# Antibody Fv design against a GntR family regulator

The target is a GntR family transcriptional regulator from Micromonosporaceae, possibly a single domain of it.

Target sequence: MPYEQAEYRRIADGITGQIRSGELKAHEKLPSTAELAEKHHVSLATVNRAFGLLHDRGLVYGKQGKGVFVAEVE

Starting Fv, numbered sequentially along each chain: VH: QVQLQQPGTDLVKPGASVKLSCKASGYIDTLPYLHWVKQRPGQGLEWIGNILLGYGFTNQNEKFKNKATLTVDKSSSTAYMHLSSLTSEDSAVYYCAIRIANVVYWGQGTTLTVSS VL: DIVMTQSQKFMSTSVGDRVSVTCKASQNVGDYVAWYQQKPGQSPKALIYSATKRASGVPDRFTGSGSGTDFTLTISDVQSEDLTEYFCEQDNYDPYTFGGGTKLEIK

Folding the sequences together gives this model.
Amino acid sequence: MPYEQAEYRRIADGITGQIRSGELKAHEKLPSTAELAEKHHVSLATVNRAFGLLHDRGLVYGKQGKGVFVAEVE
Amino acid sequence: QVQLQQPGTDLVKPGASVKLSCKASGYIDTLPYLHWVKQRPGQGLEWIGNILLGYGFTNQNEKFKNKATLTVDKSSSTAYMHLSSLTSEDSAVYYCAIRIANVVYWGQGTTLTVSS
Amino acid sequence: DIVMTQSQKFMSTSVGDRVSVTCKASQNVGDYVAWYQQKPGQSPKALIYSATKRASGVPDRFTGSGSGTDFTLTISDVQSEDLTEYFCEQDNYDPYTFGGGTKLEIK
């Protein structure tokens, strides 16, 4: 496997691409932190780091107890 | 509406530790990351790290890994930053900030003075 | 770490003018650049996110442009309240990093 630093960026950039292409639509729920960690064979911390980037890119929003969702795109 | 409350000042001695607080209040039903930023005159702004409110997951600037520890008290919606082994280099204004959608909310900052 | 360079620490301008504040990233950060305004004794205020998008409540005389490594904040029809400090931030790579700031002063 590649280094953990590269993994969080690969996850964030992959989801960014899916959002910008329209593959993931506004208000669609993303897989959970645990589901993405399992899918990509990475730690929960790596997925949280990727979600942090996505939040700060304005591409997703979280809802307490419900998960992470794709933000409305202009 | 989101409000971030920080104490205005804190005065501490070199070698001590301090725990800075940021209480999030108002209409918060989201799951945001709360960011900590250091501002020293002449040194500009430095991102310390963030913490996911509700779960406590952290991402931290490697530069601060041995200086700052980020925690959250979920019951009071209060984030904390513990700064250890204080020196004069730690004298700064420390801000907390939250991004929700296209809006960034900033606390008023805590001015920390490390002096004999 | 990505270095964000604001080459001009001070810029002189007059009320009513157009001024451009520049910011250069040490590597490609896409469009993940924000601009902040900070008045003395106050916390930063977000002006621009995603390089070109105005934050809520920001007057339309503030515009952001650029992508990749070269970014510009342009203030048209400068007002007296705009004579303060501006800095850029990249949020493509953690640690997030800020420019050193540019203070706008009366000419």
């Amino acid at each position: 496997m590649p280094y953990e630093q590269a993994e969080y960026r690969r996850i964030a950039d992959g989801i960014t691409g899916q959002i910008r292409s329209g593959e993931l639509k506004a208000h669609e729920k993303l897989p959970s932190t645990a589901e993405l960690a399992e899918k990509h064979h990475v730690s929960l911390a790596t997925v949280n780091r990727a979600f942090g980037l996505l939040h700060d890119r304005g591409l997703v929003y979280g809802k307490q107890g419900k998960g992470v969702f794709v933000a409305e795109v202009e | 509406q989101v409000q971030l409350q920080q104490p205005g000042t804190d005065l501490v001695k070199p070698g001590a530790s301090v725990k800075l607080s940021c209480k999030a209040s108002g209409y918060i039903d989201t799951l945001p990351y709360l960011h900590w930023v250091k501002q020293r005159p002449g040194q500009g702004l430095e991102w310390i790290g963030n913490i996911l409110l509700g779960y406590g997951f952290t991402n931290q600037n490697e530069k601060f890994k041995n200086k700052a520890t980020l925690t959250v008290d979920k019951s009071s919606s209060t984030a904390y930053m513990h700064l250890s082994s204080l020196t004069s280099e730690d004298s700064a204004v420390y801000y907390c900030a939250i991004r929700i959608a296209n809006v960034v909310y900033w606390g008023q900052g805590t001015t920390l003075t490390v002096s004999s | 770490d990505i270095v964000m360079t604001q080459s001009q620490k001070f810029m002189s301008t007059s009320v009513g003018d157009r001024v451009s504040v520049t910011c250069k990233a040490s590597q490609n950060v896409g469009d993940y650049v924000a601009w902040y305004q900070q008045k003395p004794g106050q916390s930063p205020k977000a002006l621009i996110y995603s390089a070109t998008k105005r934050a809520s409540g920001v007057p339309d005389r503030f515009t952001g442009s650029g992508s990749g490594t070269d970014f510009t904040l342009t203030i048209s029809d400068v007002q007296s309240e705009d004579l303060t400090e501006y800095f850029c931030e990249q949020d493509n790579y953690d640690p997030y990093t800020f420019g050193g700031g540019t203070k706008l002063e009366i000419k």

All structures and outcomes here are model predictions, not experimental results.

## The contacts with N48, R49 and R20

The first mutant combines heavy-chain L53P and F57I with light-chain Y32A. L53 has no steady contact, F57 rests on target N48, and Y32 hydrogen-bonds to target R20 and lies against R57. Honestly, this looks like a big step backward in predicted binding from the reference, so far the starting design. No reliable pose emerges, so the cause is unclear.

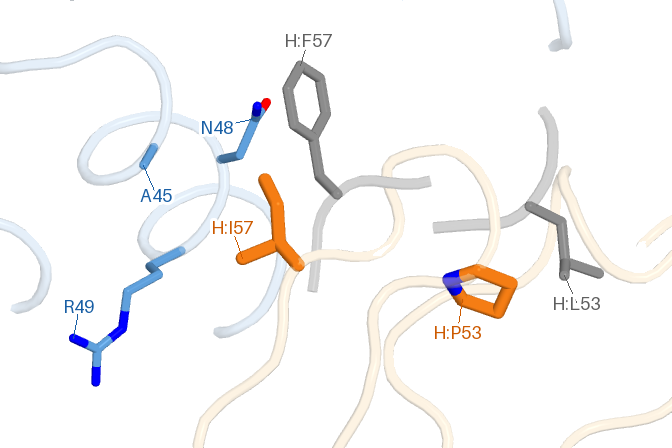
Heavy-chain F57I and L53P near target A45, N48 and R49, with old side chains gray, new ones orange and target residues blue. Only one of the repeated predictions is pictured each time, with dashes for its possible hydrogen bonds; the text follows the consensus of the predictions, so the two can differ.

Next come heavy-chain F57N and light-chain D31Q and Y96I. F57 touches target N48, D31 salt-bridges to R20, and Y96 contacts L53 and hydrogen-bonds to D56. With these in place, the binder is predicted to fall far short of the reference. Its placement is uncertain, though removing polar partners of R20 and D56 plausibly hurts.

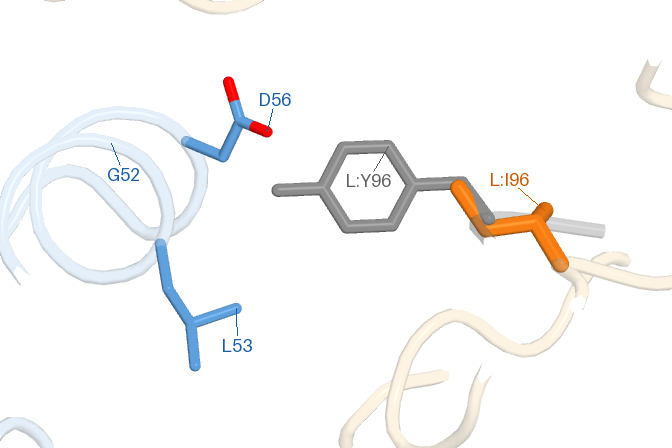
Light-chain Y96I near target G52, L53 and D56.

Heavy-chain D29N and N59D alter a residue grazing target K63 and Q64 and another resting on R49. This sequence is predicted to bind more loosely. D59 gains a salt bridge to R49, while N29 only brushes G62 and K63, so the contacts do not explain the decline.

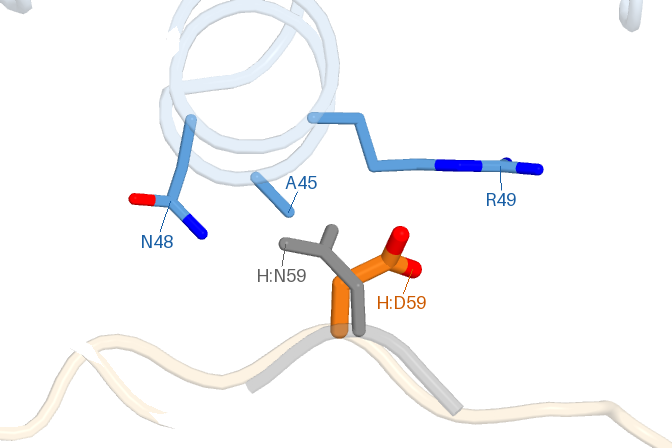
Heavy-chain N59D near target A45, N48 and R49.

## Around D56, R9 and G62

Heavy-chain Y33K and N50E follow. Y33 hydrogen-bonds to target N48 and covers F51, G52 and H55, while N50 skims D56. If both changes are made, binding is likely to be comparable, and the reference stays. K33 salt-bridges to D56, E50 has no steady contact, and heavy-chain T30 pairs with the G62 backbone. These gains may be offset by losing the tyrosine's contacts, the heavy-chain H35 bond to D56 and the light-chain D31 bridge to R20.

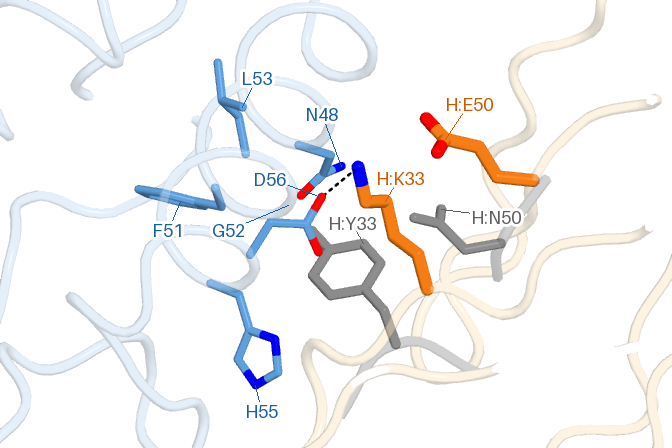
Heavy-chain Y33K and N50E near target N48, F51, G52, H55 and D56.

Light-chain D91G, N92A and Y93N rewrite CDR-L3. D91 grazes target D56, N92 hydrogen-bonds to R9 and R57, and Y93 leans on R9. The mutant looks like a step backward in modelled binding. Its pose is unresolved, but glycine and alanine lack side chains that could bond to those arginines.

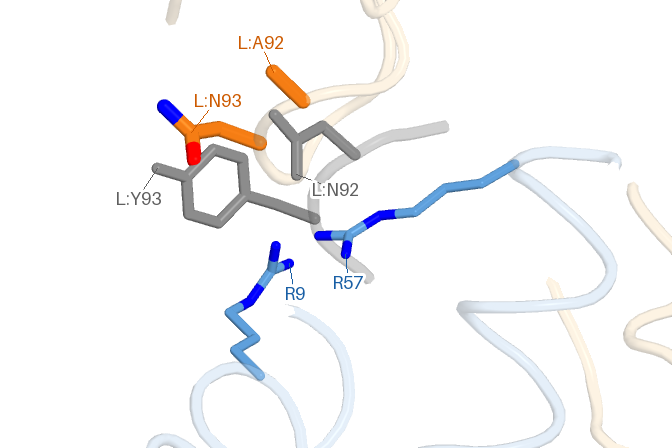
Light-chain N92A and Y93N near target R9 and R57.

Heavy-chain T30S and N59S come with light-chain Y96F. T30 brushes target G62 and Q64, N59 touches R49, and Y96 bonds to D56. In the prediction, this binder underperforms the reference. There is no dependable pose, though the missing hydroxyl at position 96 is one suspect.

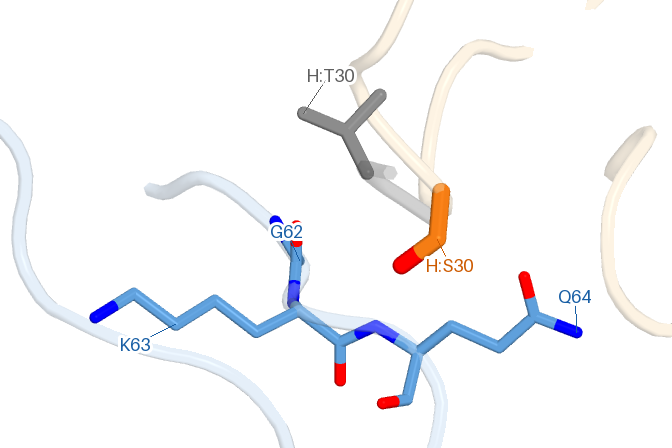
Heavy-chain T30S near target G62, K63 and Q64.

Heavy-chain L31V, Y33K and F57I replace the leucine paired with the target G62 backbone and the two rings on N48. The sequence is expected to bind more loosely. The model cannot place it with confidence, and since Y33K was tolerated earlier, the other changes or the combination may be responsible.

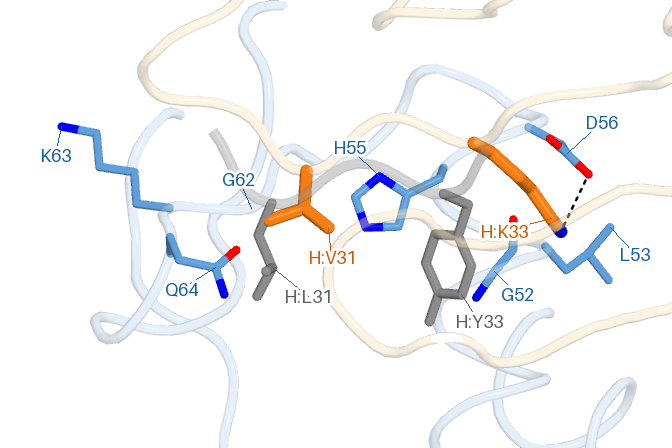
Heavy-chain Y33K and L31V near target G52, H55, D56, G62 and Q64.

Heavy-chain T30I and Y33N alter the light touch on target G62 and Q64 and the ring spanning N48 to H55. With both made, binding is likely to be better, and this mutant becomes the reference. I30 pairs with the G62 backbone and lies along G62, K63 and Q64. N33 hydrogen-bonds to D56 and the G52 backbone, while heavy-chain P32 reaches H55 and L52 reaches N48. A small polar residue may let the loop sit closer, though neither change is tested alone.

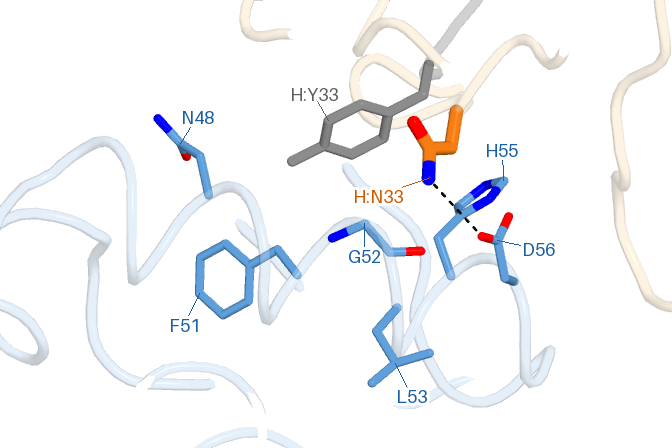
Heavy-chain Y33N near target N48, G52, H55 and D56.

Heavy-chain I100T and light-chain Y96R change a residue skimming target H55 and a hydrogen-bond donor to D56. Honestly, the prediction looks like a wash, and neither is kept. T100 still only skims H55. R96 salt-bridges to D56, but heavy-chain D29 and P32 lose contacts with H55, perhaps cancelling any gain.

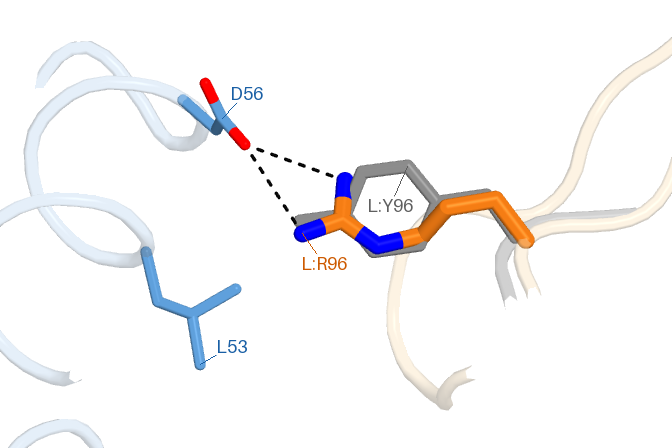
Light-chain Y96R near target L53 and D56.

## H55 and the light-chain edge

Heavy-chain D29E joins light-chain Y32V and D94N. D29 now hydrogen-bonds to target H55 and the G62 backbone, Y32 rests on R57, and D94 bonds to Y8 and salt-bridges to R49. With these changes, predicted binding falls far below the reference. No trustworthy pose results; altered reach, a lost ring and a lost charge could all contribute.

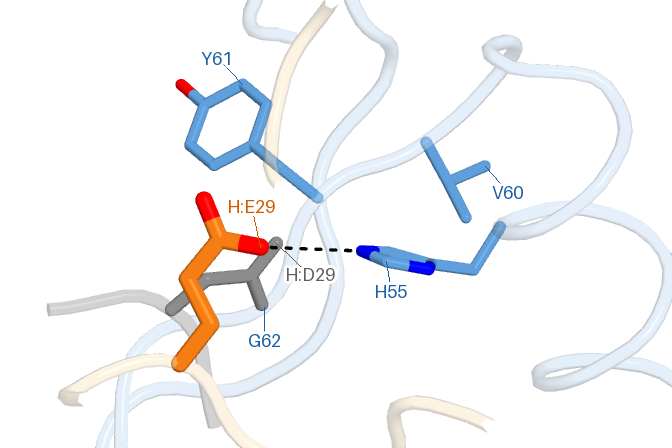
Heavy-chain D29E near target H55, Y61 and G62.

Heavy-chain P32Y and N102L accompany light-chain D31Q. P32 sits on target H55, N102 grazes G58 and E72, and D31 pairs with R20. This sequence is computed to bind more loosely. Y32 keeps the H55 contact, but L102 and Q31 have no steady partner, and heavy-chain N33 stops packing on G52. Losing the R20 salt bridge is a plausible cost.

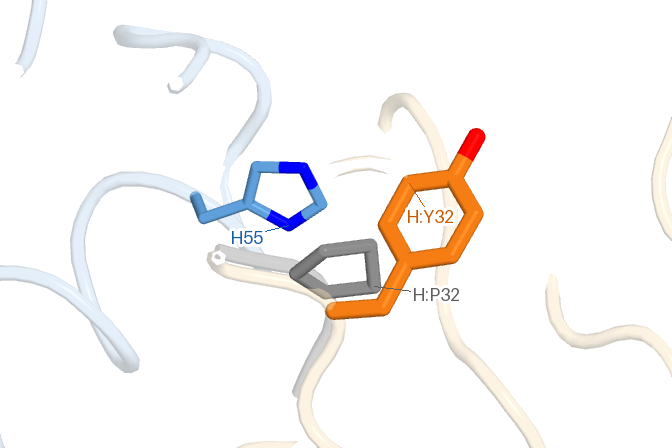
Heavy-chain P32Y beside target H55.

Light-chain D31N, Y32M and Y49M replace the partners of target R20 and R57 and a framework residue brushing E74. If these are made, binding is likely to be poorer. M32 still lies on R57, but N31 and M49 touch nothing steadily, and heavy-chain D29 and I30 lose contacts. Again a neutral amide fails to hold R20, suggesting that this contact needs the charge.

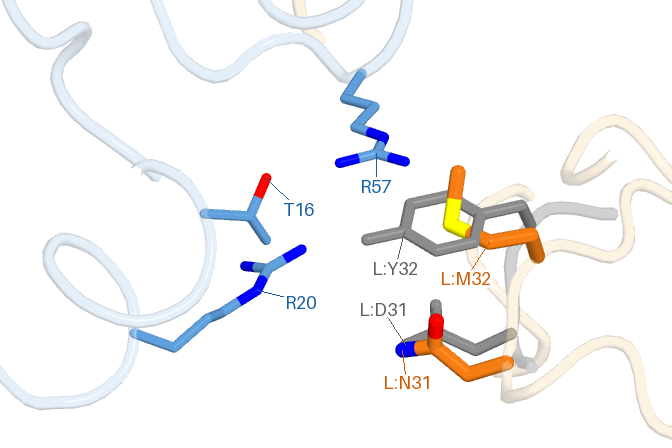
Light-chain Y32M and D31N near target T16, R20 and R57.

Light-chain Y49F and Y93F remove hydroxyls from the rings near target E74 and on R9. The mutant looks like a wash in modelled binding, so the reference stands. F93 stays on R9 and F49 has no steady contact, so neither hydroxyl seems essential. Heavy-chain D29 loses its bonds to H55 and G62 without evident cost.

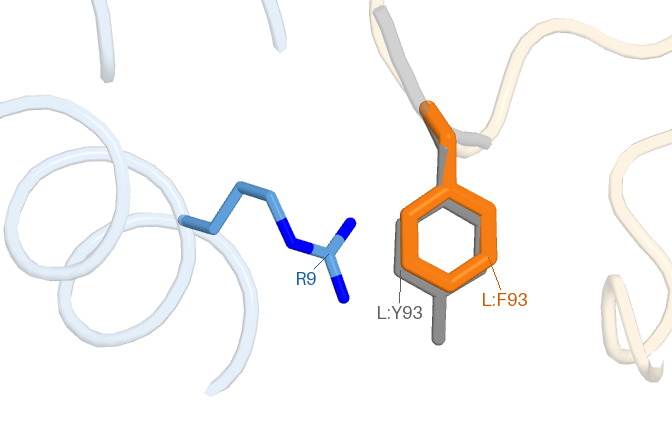
Light-chain Y93F beside target R9.

## The heavy-chain loops along A45 to D56

Heavy-chain F57N and R99P come with light-chain Y93S. F57 covers target A45 and N48, R99 rests on D56 and bonds to its backbone, and Y93 lies on R9. With these in place, the binder is predicted to outbind the reference, and it takes over that role. N57 hydrogen-bonds to N48, P99 stays against D56, and S93 barely reaches R9. Light-chain D91 gains a backbone bond to R9, and heavy-chain N59 bonds to Y8. Less bulk may allow these polar contacts, but F57N also appeared in a much poorer mutant, so the credit belongs to the set.

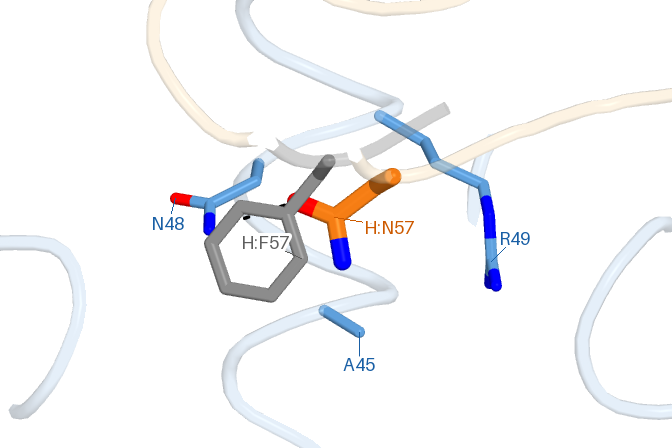
Heavy-chain F57N near target A45, N48 and R49.

Heavy-chain P32S, L52Q and I100N replace nonpolar residues, with P32 and I100 on target H55 and L52 on N48. This sequence is predicted to bind more tightly and becomes the reference. Q52 hydrogen-bonds to the N48 backbone and N100 to the H55 backbone. S32 only brushes H55 and D56, but neighboring heavy-chain N33 adds a backbone bond to D56. Amides probably suit the exposed backbone along this helix.

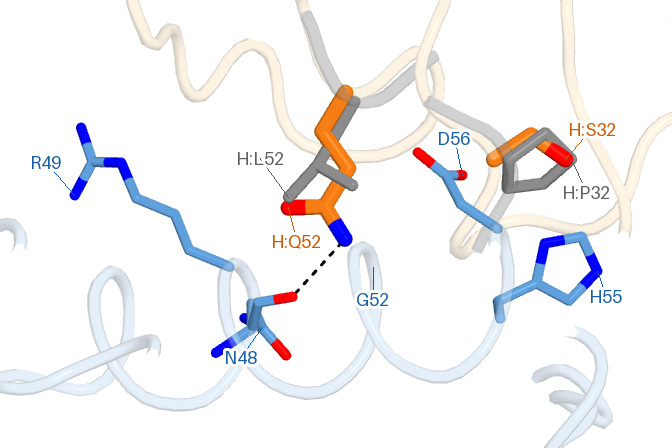
Heavy-chain L52Q and P32S near target N48, G52, H55 and D56.

Heavy-chain Y55R and N100D alter a ring on target N48 and the amide bonded to the H55 backbone. If both are made, binding is likely to be poorer. R55 still touches N48, but D100 only grazes H55, and heavy-chain D29 loses its H55 bond. Aspartate cannot donate a hydrogen bond to a backbone carbonyl, which may explain the decline.

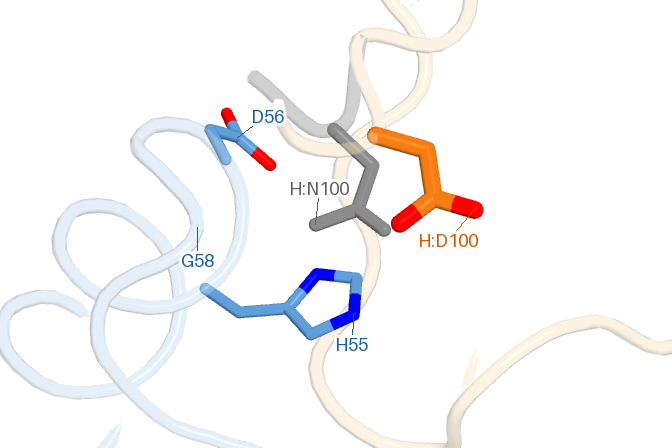
Heavy-chain N100D near target H55, D56 and G58.

Heavy-chain I30T and S32P restore starting residues, alongside Q52N. I30 grazes target Q64, S32 skims H55 and D56, and Q52 bonds to the N48 backbone. Honestly, this looks like a large step backward in predicted binding. The pose shifts: T30 pairs with G62, but N52 leaves N48, P32 has no steady contact, and heavy-chain L31 and N33 lose their F51 contact and backbone bond to D56, respectively. The shorter amide and stiffer loop may be responsible.

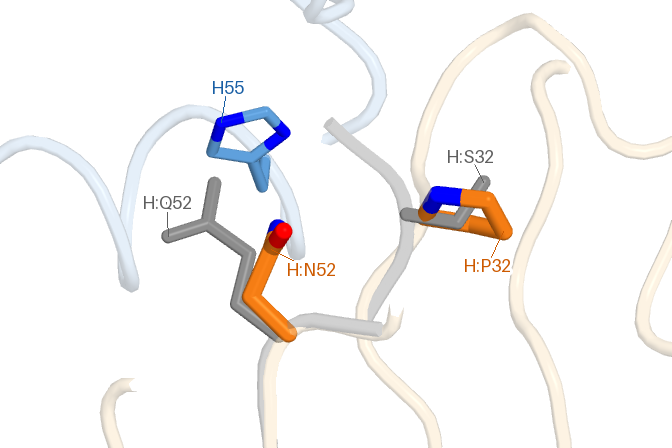
Heavy-chain Q52N and S32P near target H55, with the old binder laid onto the new pose.

## The resulting interface

The best design carries heavy-chain T30I, P32S, Y33N, L52Q, F57N, R99P and I100N with light-chain Y93S. It is predicted to bind far better than the start, with a confidently modelled interface.

Final sequence: VH: QVQLQQPGTDLVKPGASVKLSCKASGYIDILSNLHWVKQRPGQGLEWIGNIQLGYGNTNQNEKFKNKATLTVDKSSSTAYMHLSSLTSEDSAVYYCAIPNANVVYWGQGTTLTVSS VL: DIVMTQSQKFMSTSVGDRVSVTCKASQNVGDYVAWYQQKPGQSPKALIYSATKRASGVPDRFTGSGSGTDFTLTISDVQSEDLTEYFCEQDNSDPYTFGGGTKLEIK

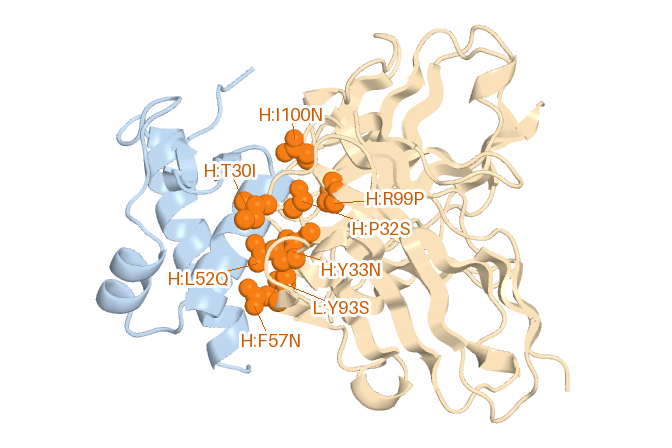
The final complex, with the target pale blue, the binder pale orange and side chains that differ from the start as orange spheres.

The predictions favor polar partners along the target helix from N48 to D56: heavy-chain N33 and H35 at D56, Q52 at the N48 backbone and N100 at the H55 backbone. Heavy-chain L31 supplies nonpolar packing against F51, Y61 and V68, while D29 bonds to H55 and G62. The target's arginines favor light-chain aspartates, with D31 at R20, D91 at R57 and D94 at R9, supported by N92 at R9 and the Y32 ring on R57.

The predictions disfavor mutants that neutralize light-chain D31, replace light-chain Y32, make light-chain position 96 nonpolar or put an acid at heavy-chain position 100, though each was tried only alongside other changes. Added salt bridges to R49 or D56 bring no predicted gain in these mutants; the gains come with neutral hydrogen-bonding side chains, often to the target's backbone.